Designing a nanobody against a HicA family toxin

A leucine ends the target's chain, offering a binder both an oily side chain and backbone oxygens that can accept hydrogen bonds. It shares the site with a loop near the start of the chain and several helical residues. The target is a HicA family toxin from a type II toxin-antitoxin system.

Target sequence: MVKLPIISADEVIGALNKKGFKKVRQSGSHIALQKLEEGKTNTVIVPAHKELAKGTLRSIIRKSGLTVEDFLKLL

Starting nanobody: QLQLVESGGGLVQAGGSMRLSCAASRNIDNFIMGWHRQAPGKQRELVAKIVEDVPTYADSVKGRFTISRDNTKNTVYLQMNSLKVEDTAVYYCAAREFGRGPEYWGQGTQVTVSS

Predicted structure:
């Protein structure tokens, strides 16, 4: 299993932007990113933290449709 | 502050191999490490980077170059095989700390590939 770094919401958002996700709203401490894919909207919620828990980061990556390896290449 | 010192460059025949090393002045566990190069008259370009144990390579070097890191020695390596004249450049070690840290650069090491 590939080791995950401790990174910020800003770093996650930057990586996901490279795969077509865009920030569409922020509700309190939660940032919604959306990607339109073949007429469907894929929405991922990123907590606005300076350090994301590794379990939270794994969940975000999975919901974005990326492998951990491919996500790390976007950093 | 992080200081990076490259070594291992020099003159090599086309088709040959060379290994570059980058010694860091402190622990590199929390850094993205990378190698860039700049050939005469060209812009500096990414050659390889490594995030944790996951490498990424420029298309021009994929399959010929291997980046690796040894965090216990605070050192990053670039193994360069099947070298071509177009690989001639100054090679720079670079580091970026996770969490919005600045980028750090070495002074570079010259690699010259002769035909």
């Amino acid at each position: 299993m590939v080791k995950l770094p401790i990174i910020s919401a800003d770093e996650v958002i930057g990586a996901l932007n490279k795969k077509g996700f865009k920030k569409v709203r922020q509700s309190g401490s939660h940032i919604a990113l959306q990607k339109l894919e073949e007429g469907k909207t894929n929405t991922v919620i990123v907590p606005a933290h300076k350090e994301l828990a590794k379990g939270t980061l794994r969940s975000i990556i999975r919901k974005s449709g990326l492998t951990v390896e491919d996500f790390l290449k976007l950093l | 502050q992080l200081q990076l010192v490259e070594s291992g460059g020099g003159l090599v025949q086309a088709g040959g191999s060379m290994r570059l090393s980058c010694a860091a002045s402190r622990n590199i566990d929390n850094f993205i490490m990378g190698w860039h190069r700049q050939a005469p008259g060209k812009q500096r370009e990414l050659v390889a980077k490594i995030v944790e144990d996951v490498p990424t390579y420029a298309d021009s070097v994929k399959g010929r170059f291997t980046i690796s890191r040894d965090n216990t020695k605070n050192t990053v390596y670039l193994q360069m095989n099947s070298l071509k004249v177009e690989d001639t450049a100054v090679y720079y070690c670079a580091a970026r700390e996770f969490g919005r840290g600045p980028e750090y650069w070495g002074q570079g090491t010259q690699v010259t590939v002769s035909s």

All structures are computed, and every verdict on binding is a prediction, not a measurement. Numbering is sequential along each chain and follows no antibody scheme.

In the starting binder, CDR1's Ile32 rests on target Leu75. In CDR2, Lys49 hydrogen-bonds to the target backbone at Lys73 and Leu75, Val51 meets target Leu72, Glu52 lies against target Lys3 and Pro5, and Val54 touches target Glu69, Leu72 and Lys73. In CDR3, Phe98 covers target Pro5 and Ile7, Gly99's backbone hydrogen-bonds to target Glu11, and Arg100 forms a salt bridge with target Asp10. Each mutant is made from the current lead, initially this design, and compared with it.

1. How would you characterise the outcome of V54G with F98Y? Predicted binding is severely impaired. Glycine removes the CDR2 side chain that meets target Glu69, Leu72 and Lys73, while tyrosine adds a hydroxyl to the ring facing nonpolar target Pro5 and Ile7. Either could be costly, but the mutant has no reliable pose to inspect.

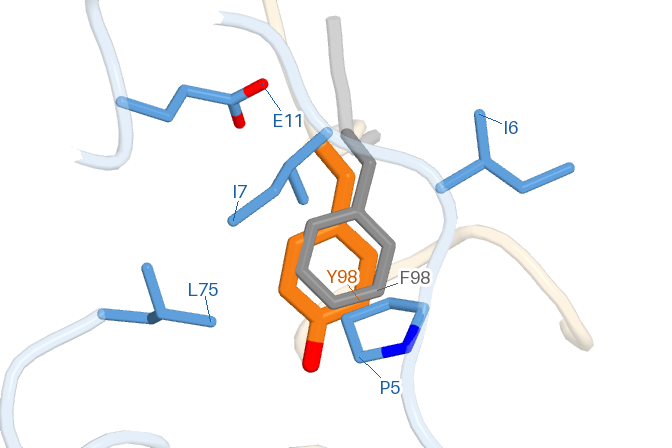
F98Y laid onto the earlier pose near target Pro5, Ile7 and Leu75, with the old side chain gray, the new one orange and target residues blue. Here and below, any dashes link polar atoms that lie close in one sampled model; the text counts only contacts that most of the models share.

2. F98E with G99S: keep or toss? Toss; modelled binding worsens greatly. The binder cannot be placed with confidence. Plausibly, glutamate's charge suits target Pro5 and Ile7 poorly, and serine may restrict the CDR3 backbone that reaches target Glu11.

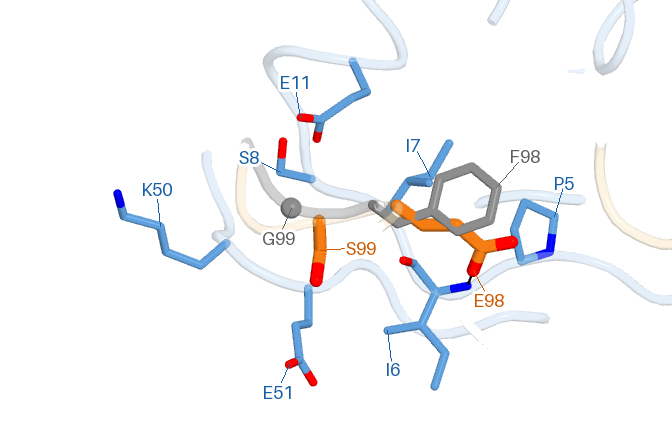
F98E and G99S beside target Pro5, Ile7 and Glu11.

3. Does E52M with G99R improve binding, or is it a liability? It improves predicted binding. Binder Met52 keeps the contacts with target Lys3 and Pro5 and adds Leu72, a natural partner for a flexible, nonpolar chain. Binder Arg99 trades glycine's backbone hydrogen bond for packing against target Glu11 and a salt bridge to target Glu51. Nearby, binder Phe98 gains target Leu75, and binder Arg100 exchanges its bridge to target Asp10 for a backbone bond to Glu11. Both edits carry forward, their separate contributions unknown.

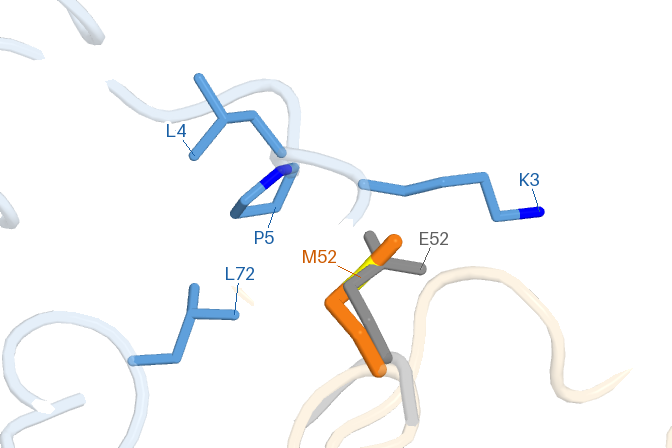
E52M among target Lys3, Leu4, Pro5 and Leu72.

4. What is the binding outcome of K49T with V54F? The prediction is a large loss. In CDR2, the short threonine gives up lysine's hydrogen bonds to the target backbone. Phenylalanine reaches target Val2 but leaves Lys73, and binder Val51 slips off target Leu75. Lost bonds, added bulk or both may loosen the hold on the target's tail.

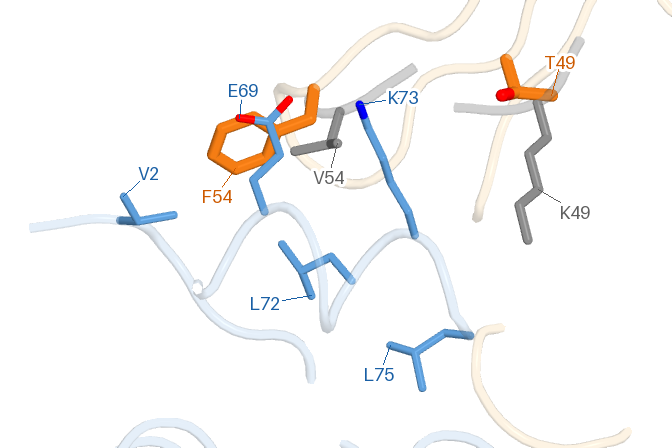
V54F and K49T with target Val2, Glu69, Leu72, Lys73 and Leu75.

5. T56Q with R99H: keep or toss? Toss; computed binding worsens. In CDR2, Gln56 turns a glancing contact with target Lys73 into packing and a backbone hydrogen bond, but binder Lys49 loses its own bond there. In CDR3, His99 drops the salt bridge to target Glu51 and only grazes Glu11. The new contact apparently fails to cover the losses.

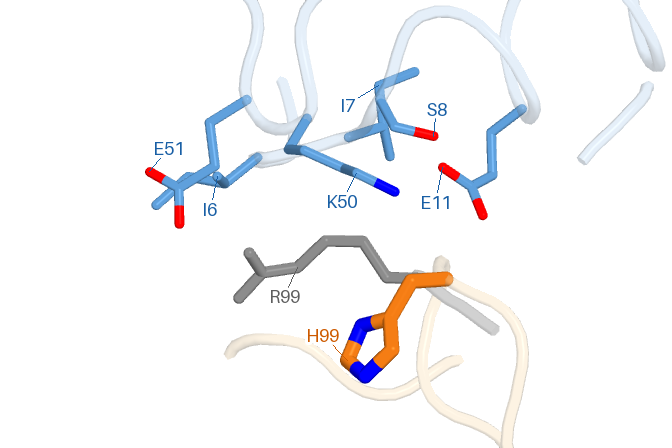
R99H near target Glu11, Lys50 and Glu51.

6. Is I32R with R99G an improvement or a liability? It is a predicted improvement. Binder Arg32 only brushes target Leu75, where isoleucine sat closely. The restored Gly99 gives up the bridge to target Glu51 and regains its backbone bond to Glu11, as binder Arg100 loses its own. Binder Asn30 now meets target Ile6, and binder Phe98 meets target Glu11, although binder Lys49 approaches the like charge of target Lys18. The loops may simply seat better. Both edits carry forward, so the current lead differs from the start by I32R and E52M.

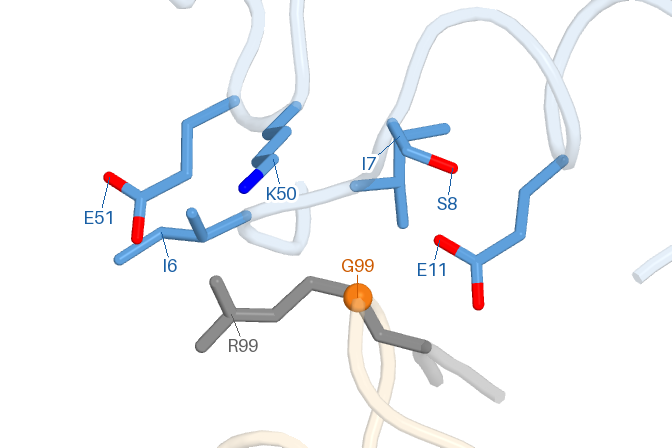
R99G near target Ile6, Glu11 and Glu51.

7. How does binding fare with D53T and R96Y? It improves in the model. Neither original residue has a lasting target contact. Now Thr53 in CDR2 grazes target Val2, and Tyr96 in CDR3 hydrogen-bonds to target Glu11. A hydroxyl pairs well with a carboxylate, making this bond an attractive explanation, though the edits are not tested apart. Both join the current lead.

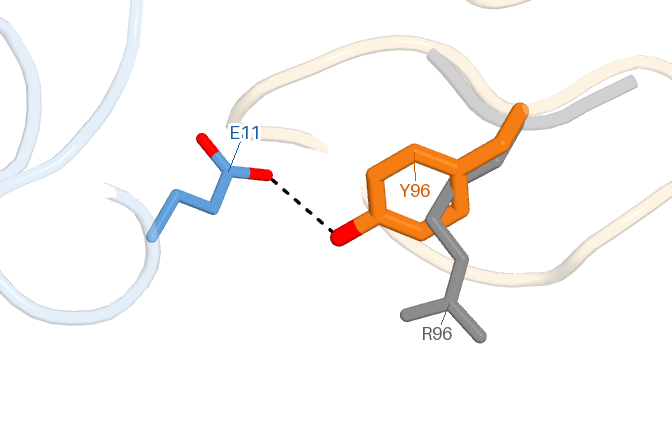
R96Y beside target Glu11.

8. N30M with R32Y: keep or toss? Toss; predicted binding falls sharply. In CDR1, Tyr32 makes fuller contact with target Leu75 than arginine does, but Met30 loses asparagine's hydrogen bond to the backbone of target Ile6 and most of the packing. Binder Met52 also loses target Leu4, while binder Tyr96 and Phe98 let go of target Glu11. The disturbance seems to spread across all three loops.

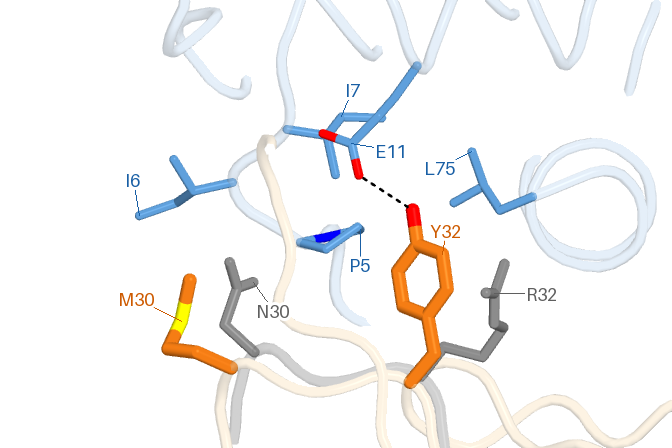
N30M and R32Y with target Ile6, Glu11 and Leu75.

9. Does V51S with F98I help binding, or is it a liability? It is predicted to be a serious liability. In the current lead, Val51 rests on target Leu72 and Leu75, and Phe98 spans target Pro5, Ile7, Glu11 and Leu75. Serine is small and polar, and isoleucine lacks the ring's broad face. Poorer packing is likely, but no dependable pose confirms it.

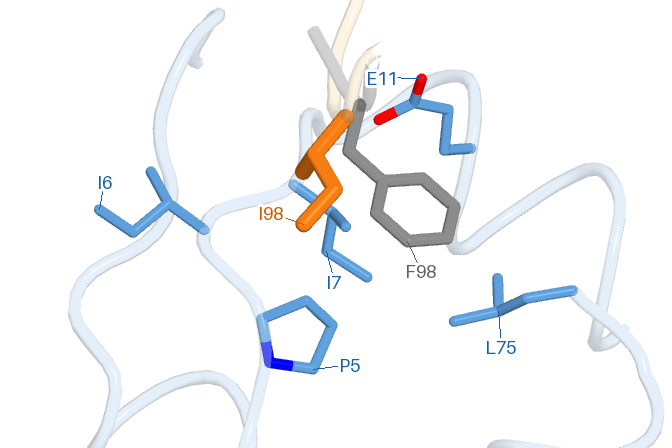
F98I laid onto the earlier pose, with target Pro5, Ile7, Glu11 and Leu75.

10. How would you characterise M52L with F98R? Modelled binding is much weaker. Binder Leu52 holds target Lys3, Leu4 and Pro5 but misses Leu72. Binder Arg98 leaves the nonpolar patch for target Glu51 and the backbone of Lys50. Binder Arg32 and Arg100 gain salt bridges to target Glu11 and Asp10 respectively, while binder Asn30 and Tyr96 lose their hydrogen bonds. Extra charge pairs appear to be a poor substitute for the earlier fit.

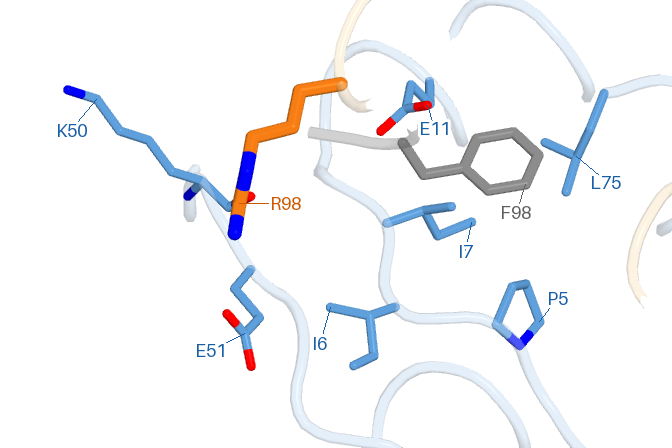
F98R with target Pro5, Ile7, Lys50 and Glu51.

11. V54M with F98V: keep or toss? Toss; binding is expected to be far worse. Methionine lengthens the compact CDR2 side chain beside target Leu72, and valine shrinks the CDR3 side chain over target Pro5 and Ile7. Both remain nonpolar, which suggests that shape matters too, although the mutant's placement is too uncertain to show how.

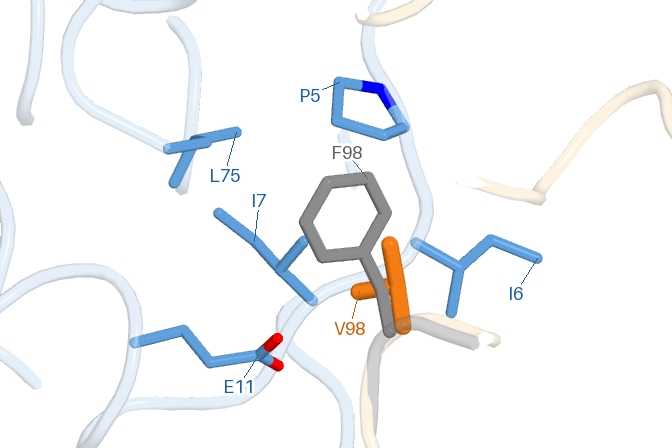
F98V near target Pro5, Ile7 and Leu75.

12. Is N30L with R100K an improvement or a liability? It is a major liability for predicted binding. Binder position 100 has no stable target contact before or after. Binder Leu30 is close to asparagine in size, but its side chain cannot hydrogen-bond, and contact with target Ile6 disappears. That is the visible loss, though an indirect effect of R100K remains possible.

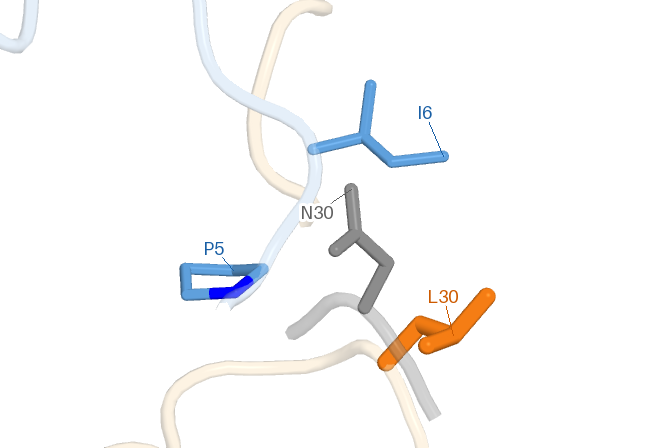
N30L beside target Pro5 and Ile6.

13. What happens to binding with K49I and Y96H? It weakens in the prediction. Binder Ile49 has no amino group to offer the backbone of target Lys73 and Leu75. Binder His96, shorter than tyrosine, only skims target Glu11. Each edit removes hydrogen bonding, so both may contribute.

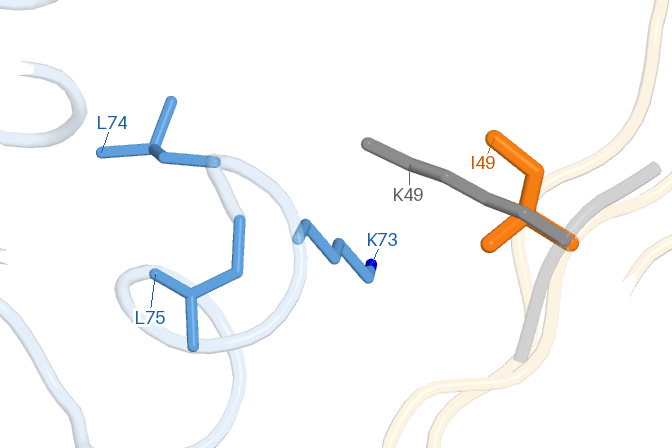
K49I beside target Lys73, Leu74 and Leu75.

14. M52V with Y96D: keep or toss? Toss; computed binding drops steeply. Binder Val52 loses target Leu4 and Pro5, and binder Asp96 loses target Glu11, whose negative charge may repel it. Binder Arg32 picks up target Glu11 and the Ile6 backbone, but binder Asn30 and Lys49 each lose a hydrogen bond, and binder Val51 leaves target Leu72.

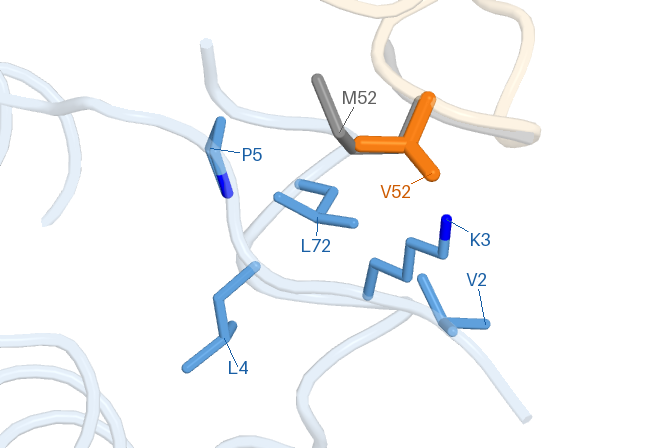
M52V among target Lys3, Leu4, Pro5 and Leu72.

15. Does V51A with F98M improve binding, or is it a liability? It is a large liability in the model, and no trustworthy pose emerges. Alanine offers less surface to target Leu72 and Leu75, while methionine replaces the rigid ring over target Pro5 and Ile7 with a flexible chain. Both could loosen the fit.

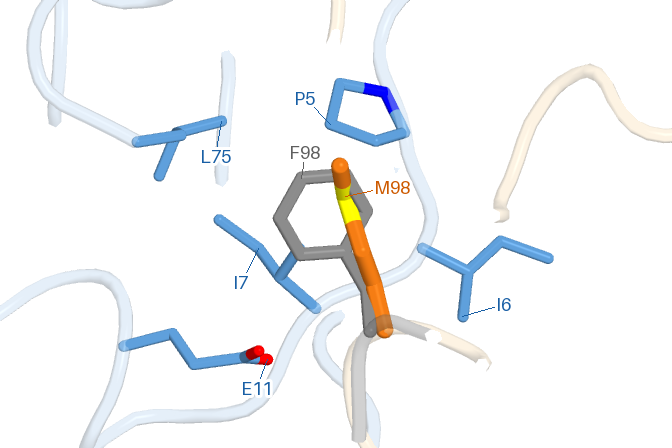
F98M near target Pro5, Ile7, Glu11 and Leu75.

16. How would you characterise E97A with F98H? Predicted binding is greatly impaired. Binder position 97 only brushes target Glu11 either way. Binder His98 gives up phenylalanine's packing and merely grazes target Ser8 and Glu11, perhaps because its ring is smaller and more polar. Binder Arg32 gains a bridge to target Glu11 and binder Thr56 settles against target Lys73, but binder Asn30, Lys49 and Tyr96 each lose a hydrogen bond.

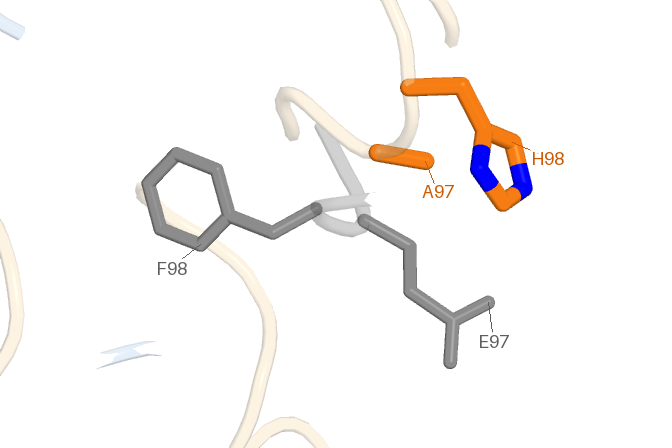
F98H and E97A, with the old binder laid onto the new pose.

The best design of the series is mutant 7, which differs from the start by I32R, E52M, D53T and R96Y. Its predicted binding is far better than the start's, and its interface is modelled with confidence.

Final nanobody: QLQLVESGGGLVQAGGSMRLSCAASRNIDNFRMGWHRQAPGKQRELVAKIVMTVPTYADSVKGRFTISRDNTKNTVYLQMNSLKVEDTAVYYCAAYEFGRGPEYWGQGTQVTVSS

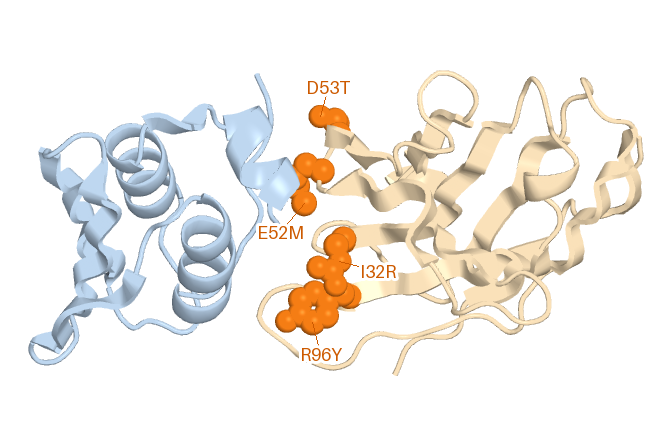
The whole final complex, with the target pale blue, the binder pale orange and side chains that differ from the start as orange spheres.

What does this target want from a binder? The predictions favor closely fitted nonpolar side chains: Phe98's ring across target Pro5, Ile7 and Leu75, the long Met52 linking the target's early loop to Leu72, and compact valines at binder positions 51 and 54 against the target's last helix and tail. Around these they favor hydrogen bonds, from binder Asn30 to the backbone of target Ile6, from binder Lys49 to the backbone of target Lys73 and Leu75, and from binder Tyr96 and the Gly99 backbone to target Glu11.

They disfavor removing those donors, resizing the valines, shortening Met52 or trading packing for salt bridges. Every mutant that replaces binder Phe98 is predicted to bind far worse, even with another aromatic residue there. Each also carries a second edit, so the case rests on repetition, but keeping that phenylalanine is what the predictions support most consistently.